The target was a DUF2185 domain-containing protein from Bacteroidota, and the binder was a nanobody (VHH).

Target sequence: MEFKFRDTKDKAVFTCNHVLKDGHPVLSVTHDSDGDWQFLCGKNSHTEEDAKIISLENAVALDPTVNQLFEMPVGVRAERKAIGEKWNPFRIG

Starting nanobody: EVQLVESGGGLVQPGGSLTLSCAASGSTFGIYQMAWYRQAPGKKRELVAGINDQGNTGYMDSVKGRFTISRDNAKNSVYLQMNSLRAEDTAVYYCAAMDGKAIPGRFDYWGQGTLVTVSS

Predicted structure:
Amino acid sequence: MEFKFRDTKDKAVFTCNHVLKDGHPVLSVTHDSDGDWQFLCGKNSHTEEDAKIISLENAVALDPTVNQLFEMPVGVRAERKAIGEKWNPFRIG
Amino acid sequence: EVQLVESGGGLVQPGGSLTLSCAASGSTFGIYQMAWYRQAPGKKRELVAGINDQGNTGYMDSVKGRFTISRDNAKNSVYLQMNSLRAEDTAVYYCAAMDGKAIPGRFDYWGQGTLVTVSS
Repeated sequence: MEFKFRDTKDKAVFTCNHVLKDGHPVLSVTHDSDGDWQFLCGKNSHTEEDAKIISLENAVALDPTVNQLFEMPVGVRAERKAIGEKWNPFRIG
Repeated sequence: EVQLVESGGGLVQPGGSLTLSCAASGSTFGIYQMAWYRQAPGKKRELVAGINDQGNTGYMDSVKGRFTISRDNAKNSVYLQMNSLRAEDTAVYYCAAMDGKAIPGRFDYWGQGTLVTVSS
């Protein structure tokens, strides 16, 4: 599987159990002001119970379409309505 | 509730090695995701390494290949093996825990810190 991020493959990132365990596509990606990446399903109800630390390589393996965001700068979140749809980036804050 | 106590910090020469330990007490350790953070003077605190409740690990870019996080649930402990230390690794290192109810990227429990100084 292709890996386009310039970060190391074992970089610590966050996901949710819907993505990690249930196979949900990634619909929300955040590169926050602290430099942390989050790869989430985009559902509103999971924020407190679902967070998981994984490697960036594992996040890309779970949903390779996130490679499209490899240059997304800190302070930006990108969302899409479904896999295959266009990412809509916006600044957070 | 969990209490975290770090140990193993000290003065070490560049190229040297050090093992940090974090002992947890209180609640059931195995449900926590654990991390090491560090903070140098005048800098933001940064995530160094994390390990989730299933044993998956991740690291910050600058420590790749040099640091290894591990956990021993029977001893309620998490470790950071630091090899090939550099002056820029000098910082206070903090153990942190997230109990699976945290907002992504938010750790609720923190140790007091242990100082690592890399200097010739």

The site centered on the target's A51–S55 strand and included strand residues A12 and F14, a charged loop spanning D7 to K11, and flanking helices. At the start, binder Q33 (CDR1) and N52 (CDR2) hydrogen-bonded to the central strand's backbone, CDR3 residues M98 and F107 rested on target I53, and binder Y59, D61 and K64 met the loop. Numbering is sequential along each chain, not by an antibody scheme.

All structures and changes in binding described here were predicted, not measured. Each round mutated the baseline, the best design up to that point, and was compared with it.

## Round 1: N52Q/Y59L

The CDR2 pair N52Q/Y59L gave a large predicted loss. Binder N52 had lain against target I53 and hydrogen-bonded to its backbone, while binder Y59 paired main chains with target D10 and A12 and leaned on D10. The variant could not be placed reliably on the target, and the two mutations' effects could not be separated.

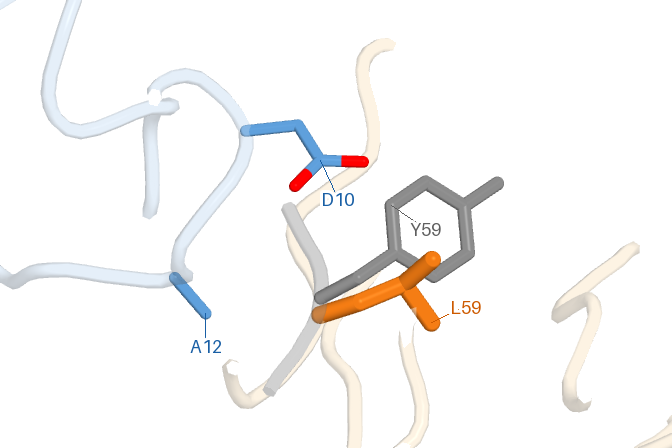
Y59L near target D10 and A12, with the old side chain gray, the new one orange and target residues blue, as in all close-ups. Dashes in these pictures mark polar contacts in a single prediction; the text follows the consensus of the predictions, so the two can differ.

## Round 2: Y59W

On its own, Y59W was computed to be strongly unfavorable. No dependable binding arrangement emerged. Tryptophan has the same backbone groups that tyrosine offered target D10 and A12, so its bulkier ring or lack of a hydroxyl may have unsettled this end of CDR2.

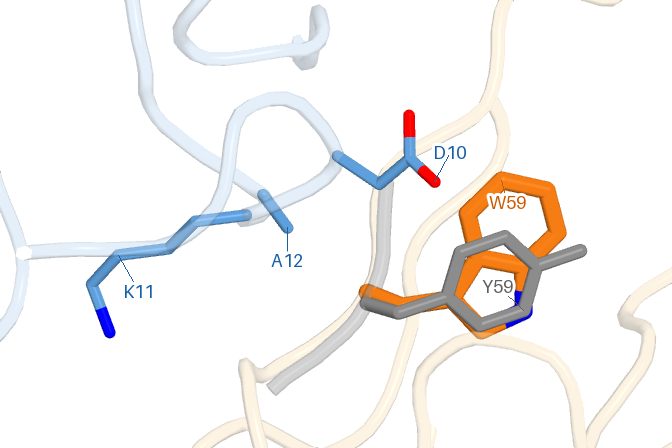
Y59W beside target D10, K11 and A12.

## Round 3: Q33Y/K101Q

Q33Y/K101Q, in CDR1 and CDR3, underperformed badly in silico. Binder Q33 had hydrogen-bonded to the backbone of target A51 and I53 and rested against K52; binder K101 had made a main-chain bond with target E48. The variant's placement was uncertain. A rigid ring might not fit where glutamine reached the strand, although removing the lysine's charge could also have mattered.

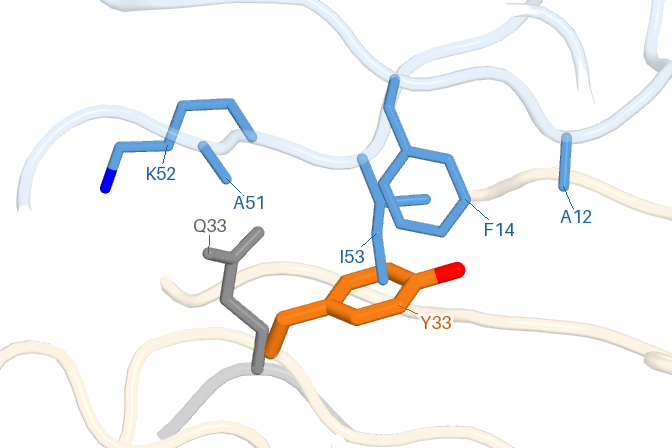
Q33Y laid onto the baseline pose, with target A12, F14, A51, K52 and I53.

## Round 4: Q33E

A large predicted loss followed from Q33E alone, and the model settled on no clear complex. Glutamate keeps glutamine's shape but exchanges the amide's hydrogen-bond donor for a negative charge. That would plausibly suit the backbone carbonyls around target A51 and I53 poorly.

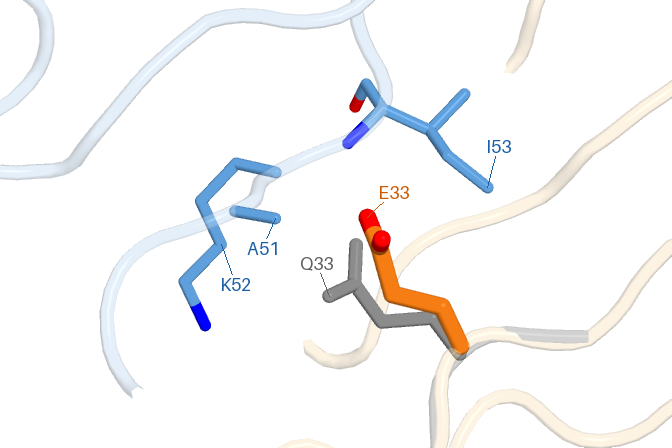
Q33E superimposed on the baseline pose, beside target A51, K52 and I53.

## Round 5: Q54D

Q54D in CDR2 produced a predicted gain and entered the baseline. Glutamine had only grazed target K21, a helix residue, whereas aspartate formed a salt bridge with it, the likely source of the benefit. CDR3 also added contacts: binder M98 with target A51, binder P104 with target L40, and a main-chain hydrogen bond between binder G100 and target A51.

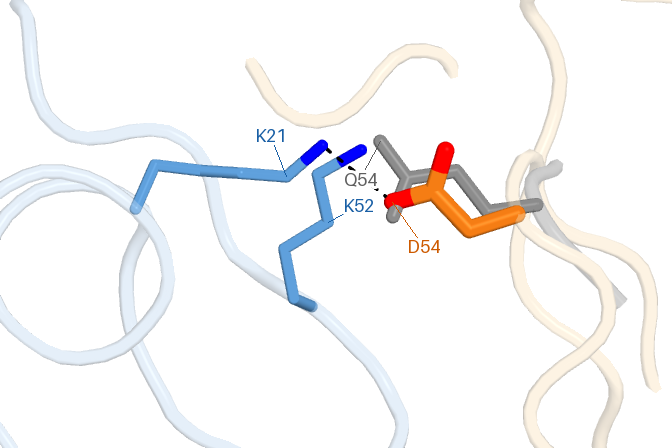
Q54D with target K21 and K52.

## Round 6: N52F

The CDR2 mutation N52F was computed to be highly unfavorable, leaving no trustworthy model of the complex. Phenylalanine's side chain cannot replace asparagine's hydrogen bond to the backbone of target I53. Despite that hydrophobic neighbor, the position appeared to need a small polar group.

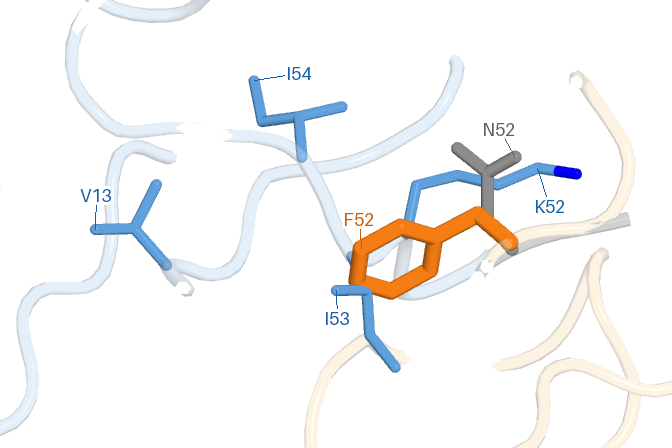
N52F laid onto the baseline pose, among target V13, K52, I53 and I54.

## Round 7: N52Y/Y59Q

N52Y/Y59Q underperformed the baseline by a wide margin in silico, and its binding geometry was unresolved. It put a large ring in place of the amide that bonded to target I53, and removed the aromatic residue lying against target D10. The first change resembled N52F, but either could have contributed.

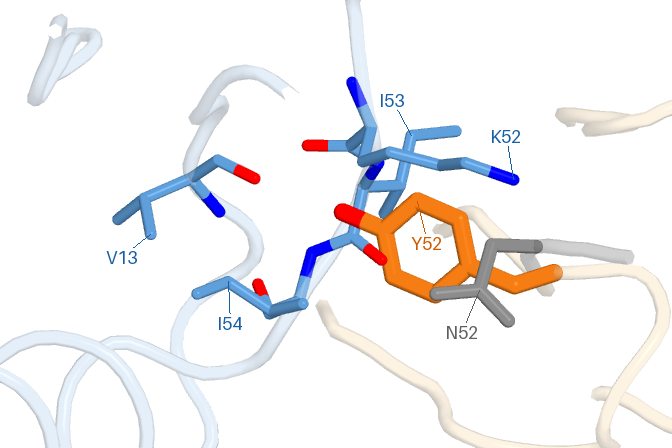
N52Y overlaid on the baseline pose, with target V13, K52, I53 and I54.

## Round 8: N56G

Removing a CDR2 side chain with N56G led to a predicted loss. Asparagine had brushed target I53, I54 and N58; glycine kept only a faint contact with I53. Binder Q33 also lost its bond to the target I53 backbone, while framework K44 gained one to the backbone of target S33. Glycine may have loosened the loop and left this patch less covered.

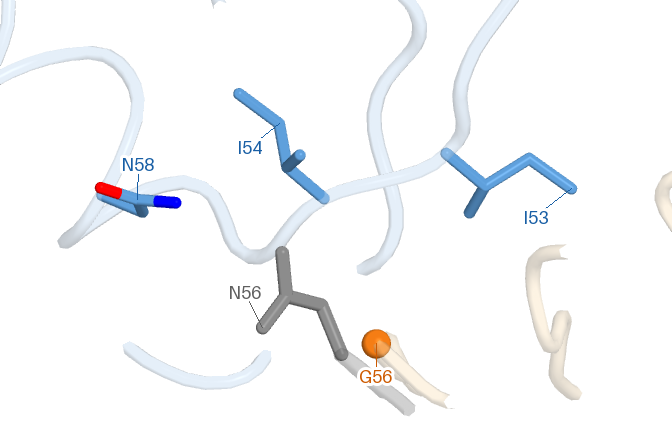
N56G near target I53, I54 and N58.

## Round 9: I103P/F107V

The CDR3 pair I103P/F107V outperformed the baseline in silico, and both mutations were carried forward. Binder position 103 had no persistent target contact before or after, and valine gave up the packing of F107 against target F14 and I53. Binder M98 and P104 also lost touch with target A51 and L40, respectively. These contacts did not explain the gain; proline may have stiffened the loop, but neither mutation was tested alone.

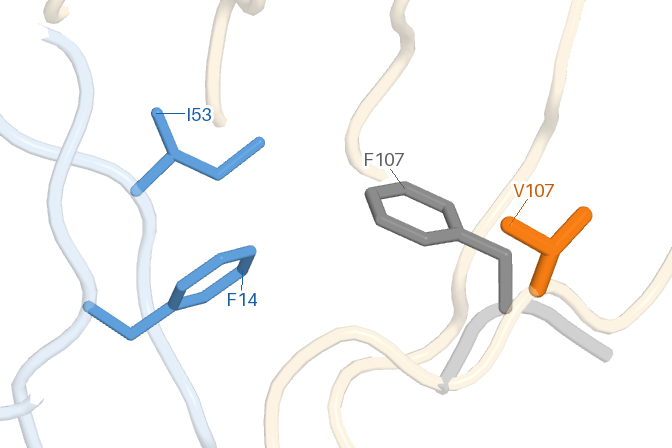
F107V with target F14 and I53.

## Round 10: N56F

N56F was computed to be favorable and joined the baseline. By this stage the CDR2 asparagine packed against target I54 alone. Phenylalanine kept that contact and extended to target helix residues L20 and N58, suggesting that a broad nonpolar ring covered this partly hydrophobic patch better than a small amide did.

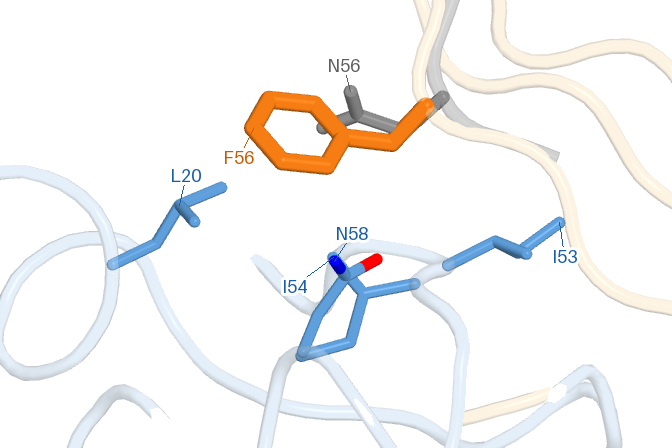
N56F among target L20, I53, I54 and N58.

## Round 11: Y59V/G100Y

Combining CDR2 and CDR3 mutations in Y59V/G100Y brought a large predicted loss. Binder V59 retained the main-chain bonds to target D10 and A12 and the packing against D10. Binder Y100 kept its backbone bond to target A51 and added contacts with N17, D50 and K52. The contacts thus offered no explanation, though losing the ring at 59 or glycine's conformational freedom at 100 might have been costly.

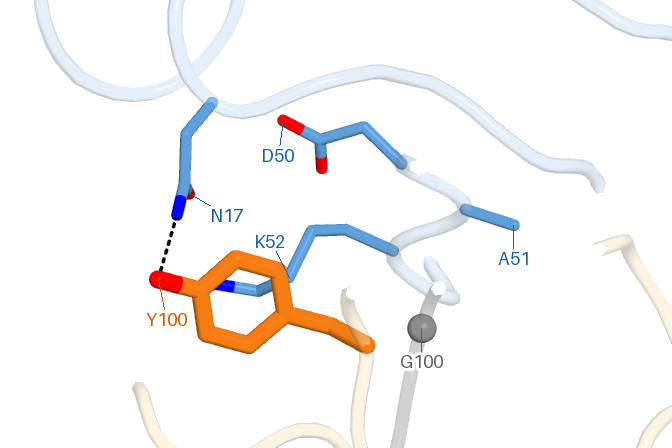
G100Y beside target N17, D50, A51 and K52.

## Round 12: Q33L/F56E

Q33L/F56E was computed to be very unfavorable, with no reliable placement on the target. Leucine lacked the amide through which binder Q33 bonded to the target strand. Glutamate introduced a charge where binder F56 had covered target L20, I54 and N58. Either mismatch could have driven the result.

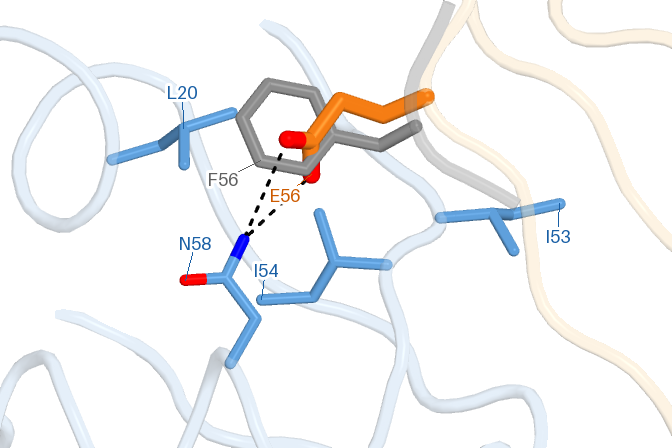
F56E with target L20, I53, I54 and N58.

## Round 13: Q33D/F56G

At the same positions, Q33D/F56G gave a steep predicted loss and an ill-defined complex. Aspartate is shorter than glutamine and has no side-chain donor for the backbone of target A51 and I53, while glycine removed the ring that had reached target L20. Their individual costs remained unknown.

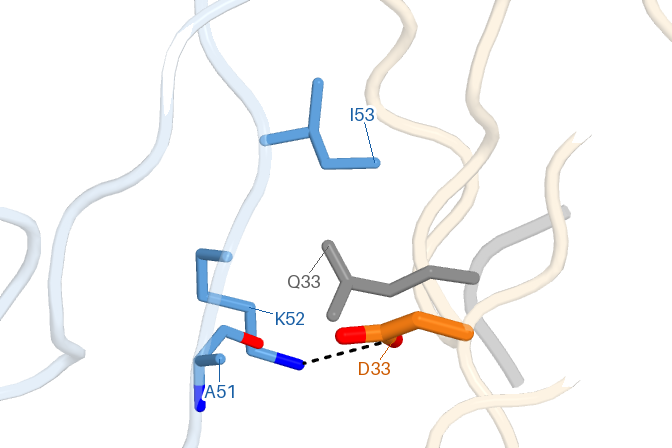
Q33D near target A51, K52 and I53.

## Round 14: Q33N/M34V

The adjacent CDR1 mutations Q33N/M34V heavily underperformed in silico. Binder N33 preserved the bonds to the backbone of target A51 and I53 and the packing against K52 and I53, and binder residue 34 only skimmed I53 in either form. Binder M98 lost contact with target I53, while binder P104 gained target L40. Such modest shifts did not readily account for the loss; the shorter amide or altered support beneath CDR1 may have played a part.

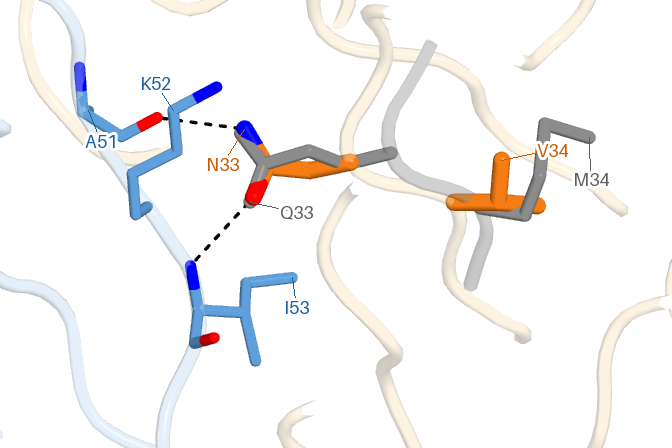
Q33N/M34V beside target A51, K52 and I53.

## Round 15: G100D

G100D in CDR3 caused a large predicted loss by itself. Glycine had made a main-chain hydrogen bond with target A51, but the variant had no convincing bound position. The loop might tolerate side chains poorly here, which would also fit round 11, and nearby target D50 could have repelled the new carboxylate.

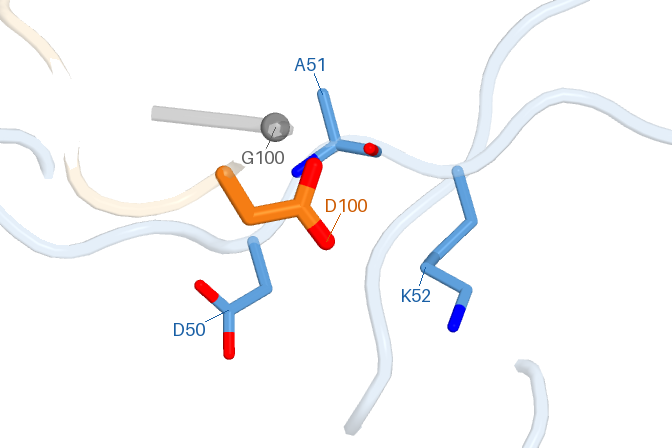
G100D laid onto the baseline pose, with target D50, A51 and K52.

## Round 16: F56I/V107F

F56I/V107F was computed to be unfavorable. Binder I56 held on to target I54 but not L20 or N58, and neighboring T57 lost its main-chain bond to target S55. The restored F107 again lay against target F14 and I53, and binder L47, M98 and P104 picked up target F14, A51 and L40, respectively. The added packing apparently did not make up for the CDR2 changes, although F107 could itself have been a liability.

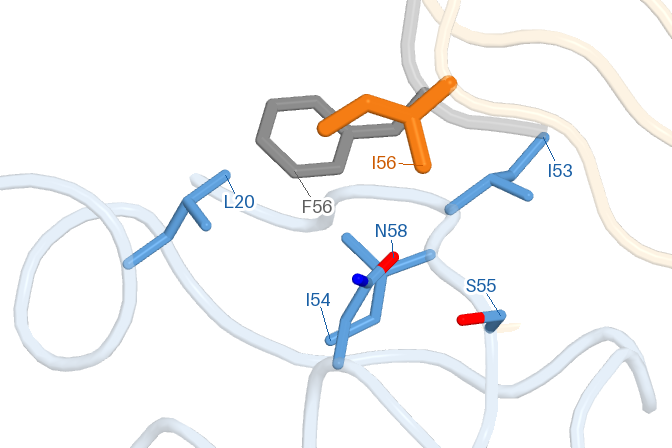
F56I among target L20, I53, I54, S55 and N58.

## Round 17: N52D/D53G

A large predicted loss accompanied N52D/D53G in CDR2, and the complex could not be modelled with confidence. Binder N52 had rested on target K52 and I53 and bonded to the I53 backbone, while binder D53 formed a salt bridge with target K52. The pair removed both the amide donor and that bridging side chain, and shifting the negative charge by one position seemingly did not compensate.

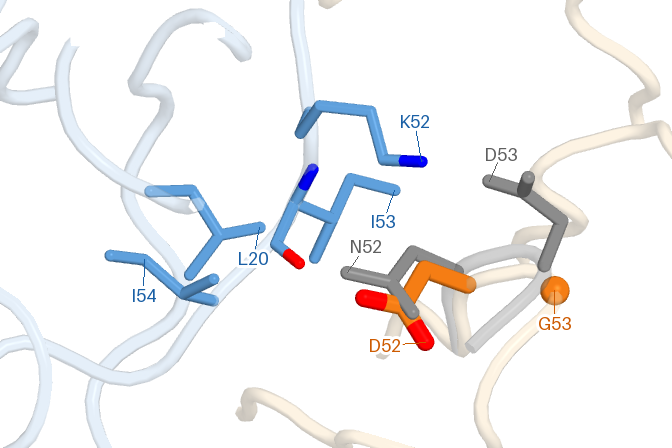
N52D/D53G overlaid on the baseline pose, with target L20, K52, I53 and I54.

## Round 18: Q33K

Q33K in CDR1 greatly underperformed in silico, with no clear bound arrangement. Lysine can donate hydrogen bonds but cannot accept them through its charged side chain, so it probably could not reproduce glutamine's fit to the backbone of target A51 and I53. It would also have brought positive charge close to target K52.

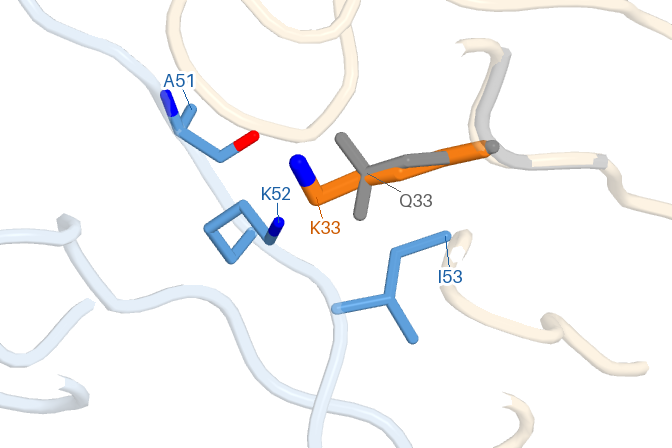
Q33K superimposed on the baseline pose, beside target A51, K52 and I53.

## The best design

The top-ranked variant was that of round 10, carrying Q54D/N56F/I103P/F107V. It far outperformed the starting nanobody in silico, and its interface was predicted with moderate confidence.

Final nanobody: EVQLVESGGGLVQPGGSLTLSCAASGSTFGIYQMAWYRQAPGKKRELVAGINDDGFTGYMDSVKGRFTISRDNAKNSVYLQMNSLRAEDTAVYYCAAMDGKAPPGRVDYWGQGTLVTVSS

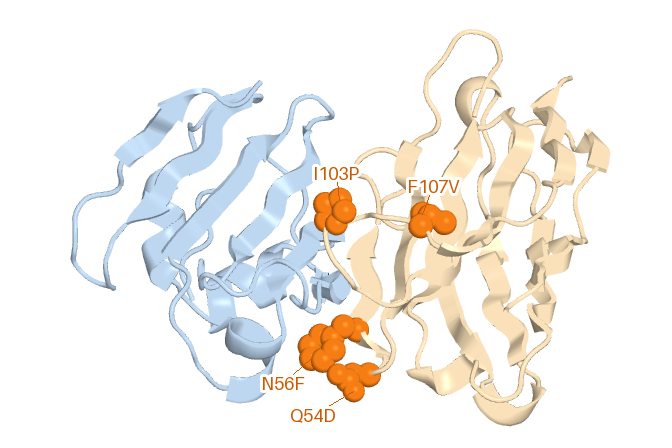
The whole final complex, with the target pale blue, the binder pale orange and side chains that differ from the start as orange spheres.

## What the target wanted from a binder

The predictions favored neutral amides at binder Q33 and N52, hydrogen-bonded to the backbone of the target's central strand. Every variant that replaced either showed a large predicted loss, including the single mutations Q33E, Q33K and N52F. Around that core, they favored acidic binder residues D53 and D54 facing target K52 and K21, and an aromatic F56 across target L20, I54 and N58.

Binder T57, Y59 and G100 supplied main-chain pairing, and no variant that replaced the tyrosine or glycine did as well. Framework D61 and K64 met the charged loop, while binder M98 covered target I53 and binder P104 touched target F14, Q38 and A51, though these four binder positions were never varied. In CDR3, P103 and V107 were favored as a pair despite making no lasting target contact.

The predictions argued against charge or bulk at binder 33, a ring at 52, glycine at 56, tryptophan at 59 and aspartate at 100, and against assuming that extra contacts alone make a better design.